The target was the chaperone protein TorD from Pasteurellaceae: MINLTGEERVFLYTWFNNLLGNELSETQLQQYNSGMFQPLFELFKQLGFSNQIHALETALTELKDQPLNYLELAADYAQLFLLDSTSSALPYASAYLEQQQLQDNLQAMDKYLKQYHLAINKQKNEPSDHLCVYLEVLIKLIEQKSLAKQQQFIQQQLLSWLPEFIEKALKIKVKSQFYPQLLQLFFAFIQHDLADKN

The starting binder was a nanobody, numbered here sequentially along its chain: QVQLQESGGGLVQAGGSLRLSCAASRSISTAINMNWYRQPPGMQRELVATIKRDGSTDYADSVKGRFTISRDRARNTVYLQMNSLKPEDTGVYYCNANYLSREENIVADYWGQGTQVTVSS

The predicted pose of the binder on its target:
């Protein structure tokens, strides 16, 4: 079993944040098809995620020669994350937390955003309870080398709603396994990262 | 930027042994893989051996059982022990490393300059 440096963990969380925050573009899909990310996938295999990575590689291979493959992935992304709460798994804490739990979570997030002077999102006017905002805060905690705060943040601010988000997303039918497998890898990585006390 | 410097190449008779070294300017403990490639005369570069970050190893079929890749993390050095050398093992041997690079925001791929190995019959 290998240990990741803080800088490597920042890279990996940034990678997940980028892939989950926007649909994969045609240019990005071509980069994956070119083998540019093969060493990253190898690193995930060495971390113990071979099954998840093989499934992700299979999904990419199935898309490789399809016409308009990036539009198919964009439709999957929208179905998974962008419709209403009945049709999609909305990537917001407010979709899964209620009442005092939500207020406590949002209050904690507001404190972190003020402390780190973070931009709210990659899109204008993105709510402060979007998954990507949580990942940006976690990245800052890793950069500050506050391991206890990182573990507390993952447990209290993310895992309080992330399992329900992932479970709901995985029940939604989409054409490609790319995003379902990415979600499973992401969830497995967070649990590994929490357990490793990195 | 990572610098990789190979050494230990030379002329050896068939059946002989050589040990190649690759000194790295960055900790090899954080490399995803450390690899040895070779380029035989007039041919394309080919992967010979890999040592992964977790310490596991892989070898090309043509060298399996004869070559051993190893590392010394304290000296930031990777080795290739080459036994039972054959004329077919002749070529330029390159050290290669893969790293995650946050500063460059890419998966970085670094190469040494190569060291010549010549196996005479």
């Amino acid at each position: 079993m290998i240990n990741l440096t803080g800088e490597e963990r920042v890279f990996l969380y940034t990678w997940f944040n980028n892939l989950l925050g926007n649909e994969l573009s045609e240019t990005q899909l071509q980069q994956y098809n070119s083998g540019m990310f093969q060493p990253l996938f190898e690193l995930f295999k060495q971390l113990g995620f071979s099954n998840q990575i093989h499934a992700l590689e299979t999904a990419l291979t199935e898309l490789k020669d399809q016409p308009l493959n990036y539009l198919e992935l964009a439709a999957d992304y929208a179905q998974l994350f962008l419709l209403d709460s009945t049709s999609s798994a909305l990537p917001y804490a407010s979709a899964y937390l209620e009442q005092q739990q939500l207020q406590d979570n949002l209050q904690a997030m507001d404190k972190y955003l003020k402390q780190y002077h973070l931009a709210i999102n990659k899109q204008k006017n993105e709510p402060s309870d979007h998954l990507c905002v949580y990942l940006e805060v976690l990245i800052k905690l890793i950069e500050q080398k506050s391991l206890a705060k990182q573990q507390q943040f993952i447990q209290q601010q993310l895992l309080s709603w992330l399992p329900e988000f992932i479970e709901k997303a995985l029940k939604i039918k989409v054409k490609s396994q790319f995003y379902p497998q990415l979600l499973q890898l992401f969830f497995a990585f967070i649990q590994h990262d929490l357990a490793d006390k990195n | 930027q990572v610098q990789l410097q190979e050494s230990g190449g030379g002329l050896v008779q068939a059946g002989g042994s050589l040990r190649l070294s690759c000194a790295a300017s960055r900790s090899i403990s954080t490399a995803i893989n450390m690899n040895w490639y070779r380029q035989p005369p007039g041919m394309q570069r080919e992967l010979v051996a890999t040592i992964k970050r977790d310490g596991s190893t892989d070898y090309a079929d043509s060298v399996k059982g004869r070559f051993t890749i190893s590392r010394d993390r304290a000296r930031n050095t990777v080795y290739l022990q080459m036994n039972s050398l054959k004329p077919e093992d002749t070529g330029v041997y390159y050290c290669n490393a893969n790293y995650l690079s946050r500063e460059e925001n890419i998966v970085a791929d670094y190469w040494g300059q190569g060291t010549q190995v010549t196996v005479s019959s």

The site was largely helical, with a nonpolar patch around Phe11, Pro39, Leu40 and Leu43 of TorD, bordered by Glu8, Glu42 and Gln46. The nanobody met it with Ile32 and Asn33 of CDR1, Lys52, Arg53 and Asp54 of CDR2, and Asn98, Leu100, Arg102 and Val107 of CDR3. Lys52 and Arg53 formed salt bridges to the target's Glu42 and Glu8, respectively. Every structure and outcome here came from computation, and none was measured in a laboratory. All substitutions were in the nanobody, each made on the running best and judged against it.

The first trial, Leu100Phe, was predicted to weaken binding greatly. This CDR3 leucine had rested against the target's Glu8, Phe11 and Leu43, and with phenylalanine the nanobody could not be placed reliably. The larger, rigid ring may not have fitted the interface as it was then arranged.

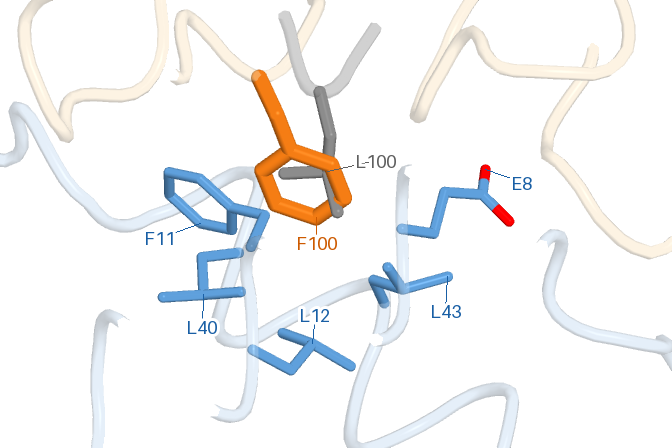
Leu100Phe beside the target's Glu8, Phe11 and Leu43, with the old side chain in gray, the new one in orange and target residues in blue. These views use one predicted model apiece and draw its polar contacts as dashes; the text follows the consensus of the predictions, so the two can differ.

With Leu100His/Ile106Met, predicted binding was also far weaker. Histidine put a polar ring where leucine had made mostly nonpolar contacts, while methionine replaced a CDR3 residue that only grazed the target's Phe11. No dependable binding mode emerged. Position 100 was the likelier cause, though the pair was not separated.

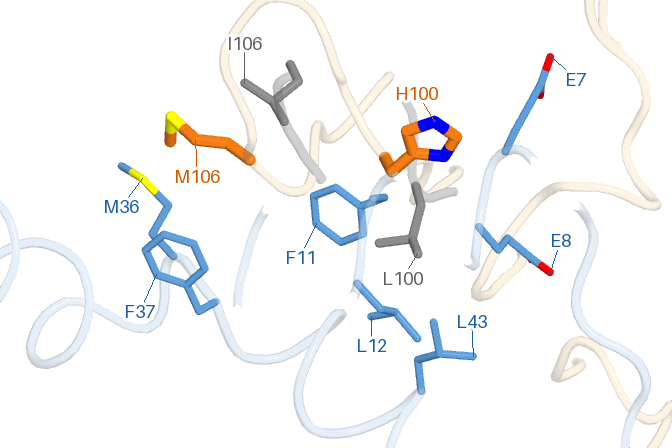
Leu100His/Ile106Met with the target's Glu8, Phe11, Met36, Phe37 and Leu43.

Ile32Gly was predicted to impair binding severely. The isoleucine had lain against the target's Pro39, Glu42 and Leu43, with its backbone hydrogen-bonded to Gln46. Glycine removed the side chain and would have loosened CDR1, either of which could explain why the complex became uncertain.

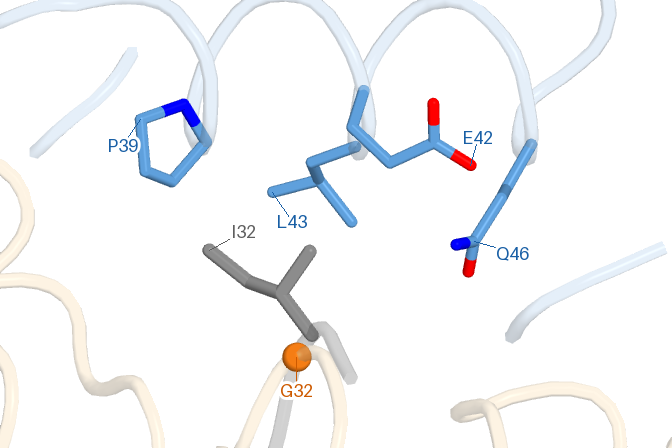
Ile32Gly with the target's Pro39, Glu42, Leu43 and Gln46.

Asn33Thr/Leu100Phe gave much weaker predicted binding and no settled arrangement. Asn33 had hydrogen-bonded to the target's Gln46, which the shorter threonine might not reach. But Leu100Phe alone had already done comparable damage, so little could be learned about the threonine.

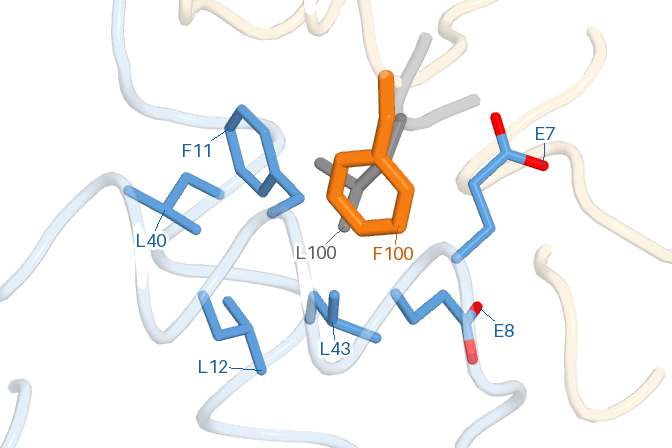
Leu100Phe with the target's Glu8, Phe11, Leu40 and Leu43.

Next came Ile32Tyr/Asn33Lys, predicted to weaken binding sharply. It put a bulky ring in place of the isoleucine against the target's Pro39 and Leu43, and a long, charged chain in place of the hydrogen-bonding partner of Gln46. Crowding in CDR1 was plausible, but the model was too uncertain to show it.

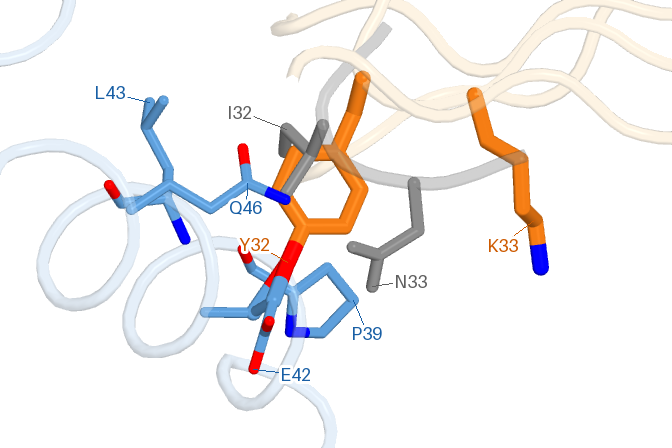
Ile32Tyr/Asn33Lys with the target's Pro39, Glu42, Leu43 and Gln46.

Predicted binding was weaker with Asn33His/Asp54Gln. Gln54 kept the backbone hydrogen bond to the target's Gln46 and added contact with that residue and Ile2. His33, however, gave up its predecessor's bond to Gln46 and only brushed Glu42, and the nanobody's Asn98 came away from Pro39. The gains in CDR2 apparently did not offset these losses.

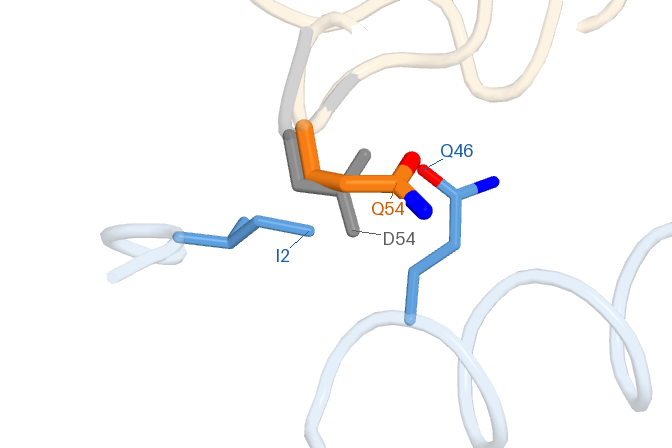
Asp54Gln with the target's Ile2 and Gln46.

Thr30Ala/Arg102Lys was likewise predicted to impair binding. Position 30 in CDR1 had little contact before or after. Arg102 had leaned on the target's Val10 and formed a salt bridge with Glu143, whereas lysine only skimmed Glu7 and Glu143. Losing those interactions with nothing substantial in return probably mattered, even though the charge was conserved.

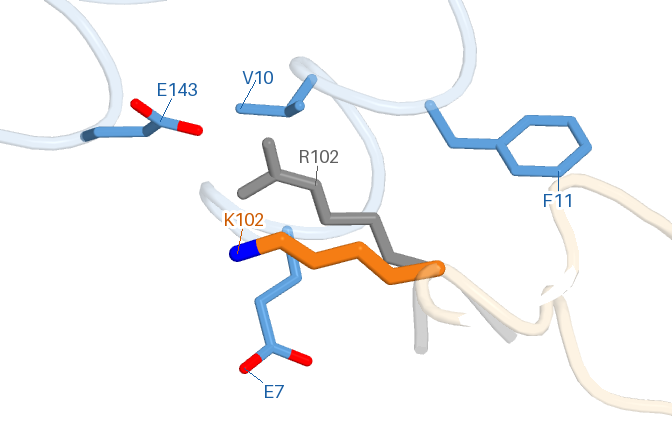
Arg102Lys with the target's Glu7, Val10, Phe11 and Glu143.

For Ile32Arg/Ile106Thr, predicted binding was far weaker, and the nanobody had no well-defined position. Arginine brought a long, charged side chain to the target's nonpolar Pro39 and Leu43. That seemed a greater disturbance than threonine at position 106, where isoleucine had hardly reached Phe11.

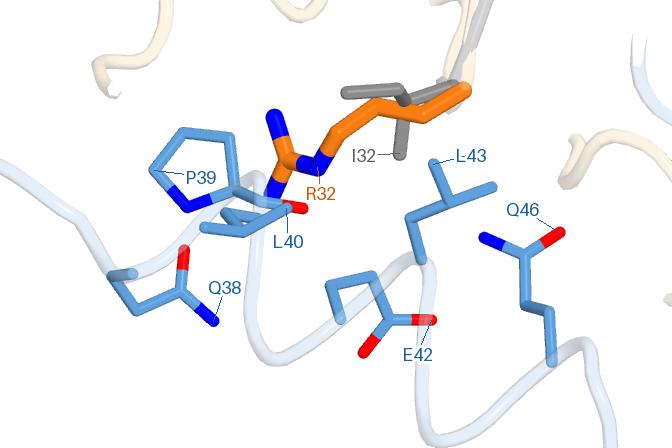
Ile32Arg, with the variant laid onto the earlier design's pose, near the target's Pro39, Glu42, Leu43 and Gln46.

Thr30Ser/Ile106Arg left predicted binding essentially unchanged. Ser30 still grazed the target's Glu8, and Arg106 grazed Phe11 as isoleucine had. Elsewhere, the nanobody's Asp54 settled against Gln46 while Ile32 lost its backbone bond to it. Both substituted positions seemed peripheral enough to tolerate these changes, and neither was kept.

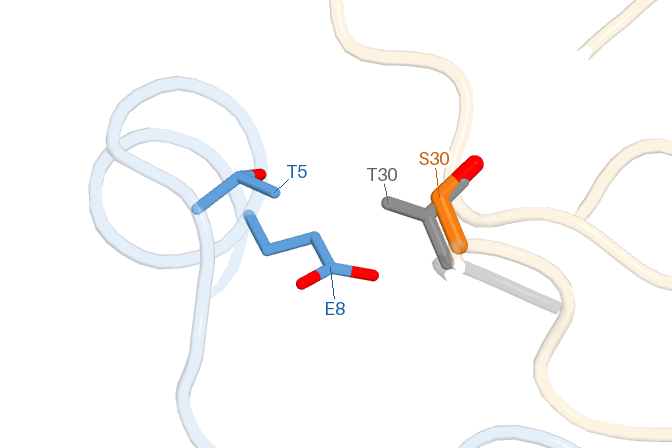
Thr30Ser with the target's Thr5 and Glu8.

Asn33Gly was predicted to weaken binding. The hydrogen bond to the target's Gln46 disappeared, and glycine made no lasting contact, although the nanobody's Asp54 drew against Gln46. This lone substitution suggested that the side chain at 33 was useful in this design, through its bond or by steadying the loop.

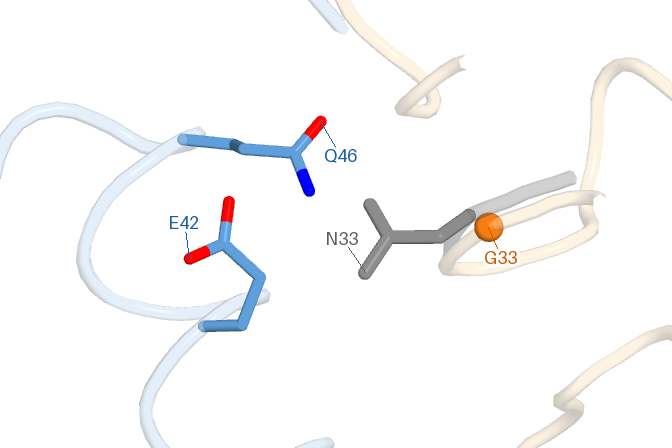
Asn33Gly with the target's Glu42 and Gln46.

Asn33Asp/Asp54Glu was predicted to impair binding heavily. Both original residues had hydrogen-bonded to the target's Gln46, Asp54 through its backbone. Adding one carboxylate and extending another near the target's Glu42 may have been unfavorable, but without a trustworthy model neither substitution could be singled out.

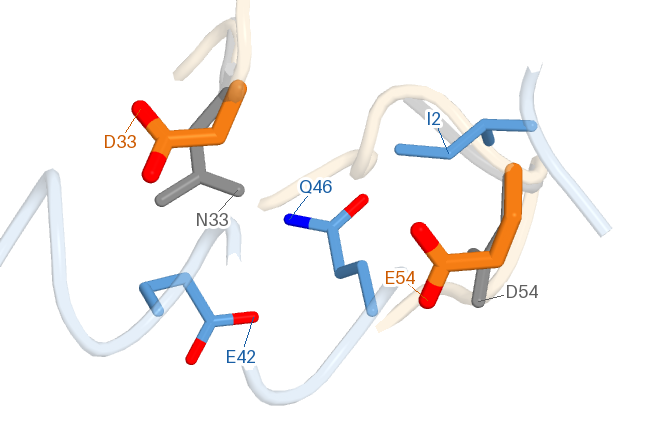
Asn33Asp/Asp54Glu, with the variant laid onto the earlier design's pose, near the target's Ile2, Glu42 and Gln46.

Ser101Ala/Ile106Thr was predicted to strengthen binding and became the running best. Ala101 touched the target's Phe11 as lightly as serine had. Thr106 kept a glancing contact with Phe11 and now also brushed Met36 and Phe37, and the nanobody's Asp54 closed on Gln46. The smaller side chains may have let CDR3 sit more comfortably, though such light contacts explained the gain only in part. The result also pointed to Arg32 as the problem in the earlier pairing with Thr106.

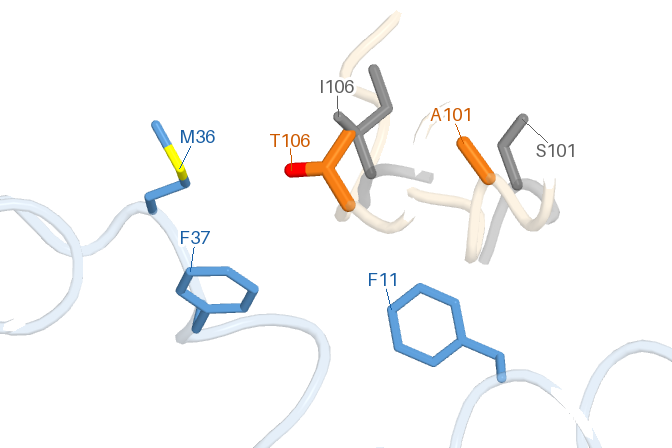
Ser101Ala/Ile106Thr with the target's Phe11, Met36 and Phe37.

Ile32Leu, added to that design, was predicted to improve binding further and was carried forward. Leucine kept the contacts with the target's Pro39 and Leu43 but lost the backbone bond to Gln46. The nanobody's Arg53 moved onto Leu43 and away from Ile2 and Gln46, and Lys52 also left Gln46. Since the gain came despite these losses, leucine's shape probably suited the nonpolar surface better.

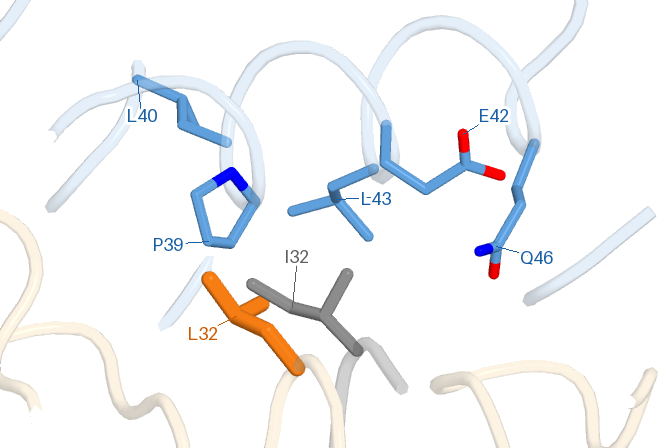
Ile32Leu with the target's Pro39, Leu40, Glu42, Leu43 and Gln46.

Leu100Phe, tried on the new running best, made no appreciable difference to predicted binding and was not kept. Leucine by then contacted the target's Glu8 and Phe11, and the ring extended this to Leu40 and Leu43, while the nanobody's Arg53 and Asp54 picked up Ile2. The changes at 32, 101 and 106 had apparently made a disruptive substitution tolerable, but the extra contact brought no advantage.

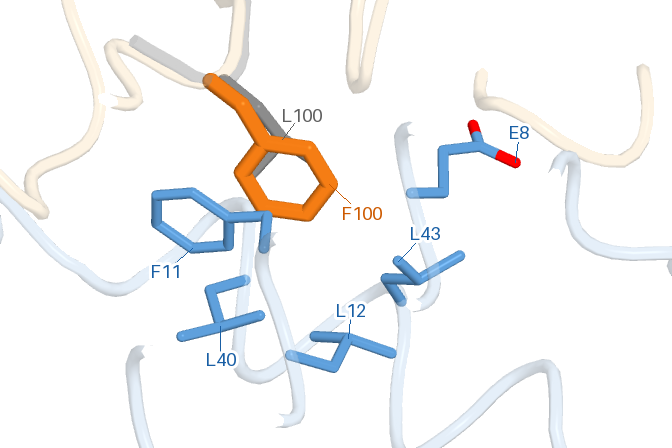
Leu100Phe with the target's Glu8, Phe11, Leu12, Leu40 and Leu43.

Predicted binding was much weaker with Arg53Leu/Ala101Phe. Arg53 had formed a salt bridge with the target's Glu8, bonded to the backbone of Asn3 and touched Leu43. The nanobody now shifted, putting Leu53 on Phe11, Pro39, Leu40 and Leu43, while Phe101 left Phe11 and just reached Asn18. Leu32 exchanged Pro39 and Leu43 for Phe37, and new contacts from the nanobody's Ser27 and Thr30 evidently did not compensate. Losing a polar anchor or adding bulk at 101 could have driven the shift.

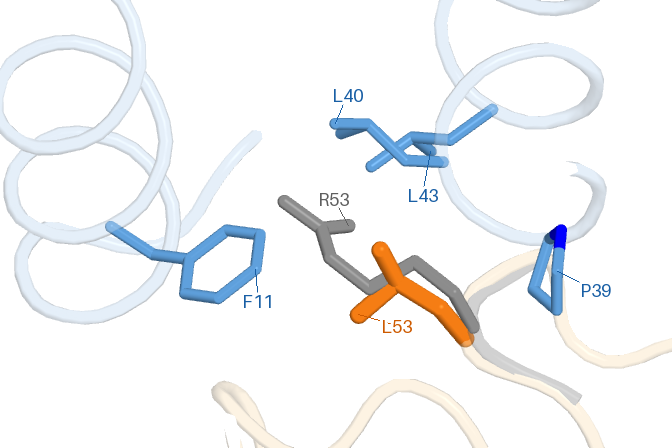
Arg53Leu, with the old binder laid onto the new pose, near the target's Phe11, Pro39, Leu40 and Leu43.

Arg53Trp/Leu100His was predicted to weaken binding drastically, leaving no credible complex. Tryptophan could not reproduce the salt bridge to the target's Glu8, and histidine again put a polar ring beside Phe11. Each position had figured in an earlier large loss, so either could have been responsible.

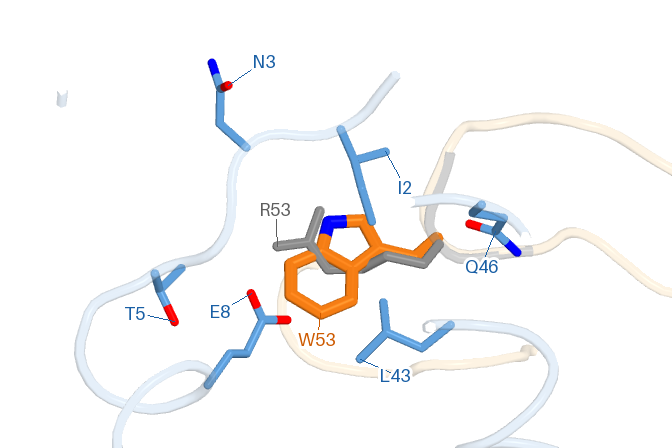
Arg53Trp, with the variant laid onto the earlier design's pose, near the target's Ile2, Asn3, Glu8 and Leu43.

Asn33Phe/Thr106Tyr also gave far weaker predicted binding. Asn33 by now only brushed the target's Pro39, and phenylalanine made fuller contact with Pro39 and Glu42. But Thr106 had settled firmly against Met36 and Phe37, whereas tyrosine merely skimmed Phe11 and Phe37. The nanobody's Arg53 also traded Leu43 for Ile2. One or both rings may have been too large for a close fit.

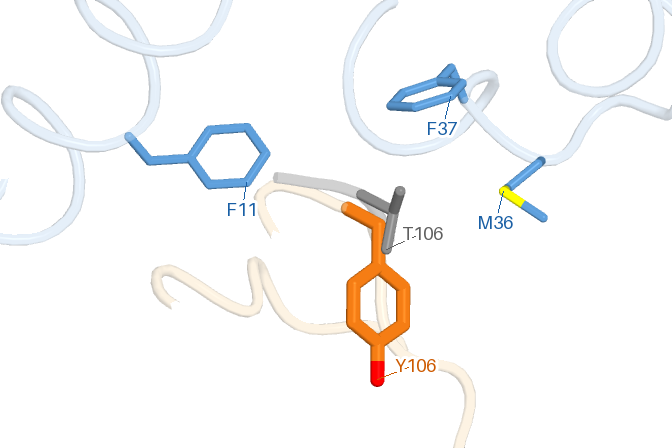
Thr106Tyr with the target's Phe11, Met36 and Phe37.

Asn33Asp/Arg102His was predicted to improve binding and became the running best. Asp33 grazed the target's Pro39 just as asparagine had. His102 gave up arginine's contact with Val10 and salt bridge to Glu143, and lay against Glu7 and Phe11 instead. The nanobody's Arg53 left Leu43 and joined Asp54 on Ile2, and Val107 gained Met36. Unlike the earlier lysine, histidine found substantial replacement contacts, a plausible source of the gain, although it was never tested alone. Asp33 was tolerated here, so its earlier poor showing may have reflected Glu54 or the different background.

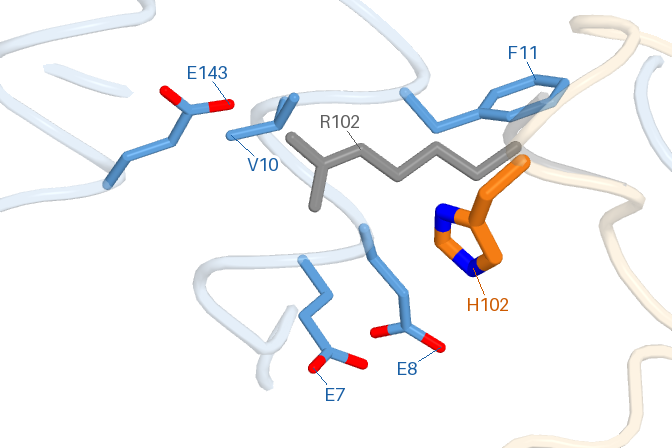
Arg102His with the target's Glu7, Glu8, Val10, Phe11 and Glu143.

That design, Ile32Leu/Asn33Asp/Ser101Ala/Arg102His/Ile106Thr, was the best overall, with a confidently modelled interface and far stronger predicted binding than the start: QVQLQESGGGLVQAGGSLRLSCAASRSISTALDMNWYRQPPGMQRELVATIKRDGSTDYADSVKGRFTISRDRARNTVYLQMNSLKPEDTGVYYCNANYLAHEENTVADYWGQGTQVTVSS

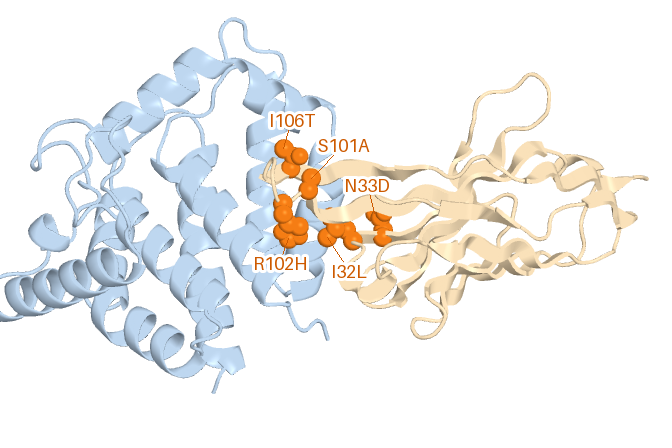
The whole final complex, with the target in pale blue, the binder in pale orange and side chains that differ from the start as orange spheres.

Against TorD, the predictions favored close coverage of the nonpolar patch by side chains of moderate size. That meant an aliphatic residue at nanobody position 32, preferably leucine, on the target's Pro39 and Leu43, and leucine at 100 on Glu8 and Phe11. Histidine at 102 lay against Glu7 and Phe11, with a small residue at 101, while compact Thr106 and Val107 covered Met36 and Phe37. The unchanged Asn98 touched Pro39, and Asn105 lay along Phe11, Thr14 and Trp15, hydrogen-bonding to the target's backbone and to Asn18. At the rim, the favored designs kept positive charges at 52 and 53 for Glu42 and Glu8, the backbone bond from Asp54 to Gln46, and a small polar residue at 33.

The predictions disfavored glycine at 32 or 33 and, with the caution that these were tested in pairs, bulky or charged residues at 32, histidine at 100, replacement of Arg53, and aromatic rings at 33, 101 or 106. Phenylalanine at 100 was neutral at best. Fit appeared to matter more than added contact, and what a position tolerated could depend on the rest of the design.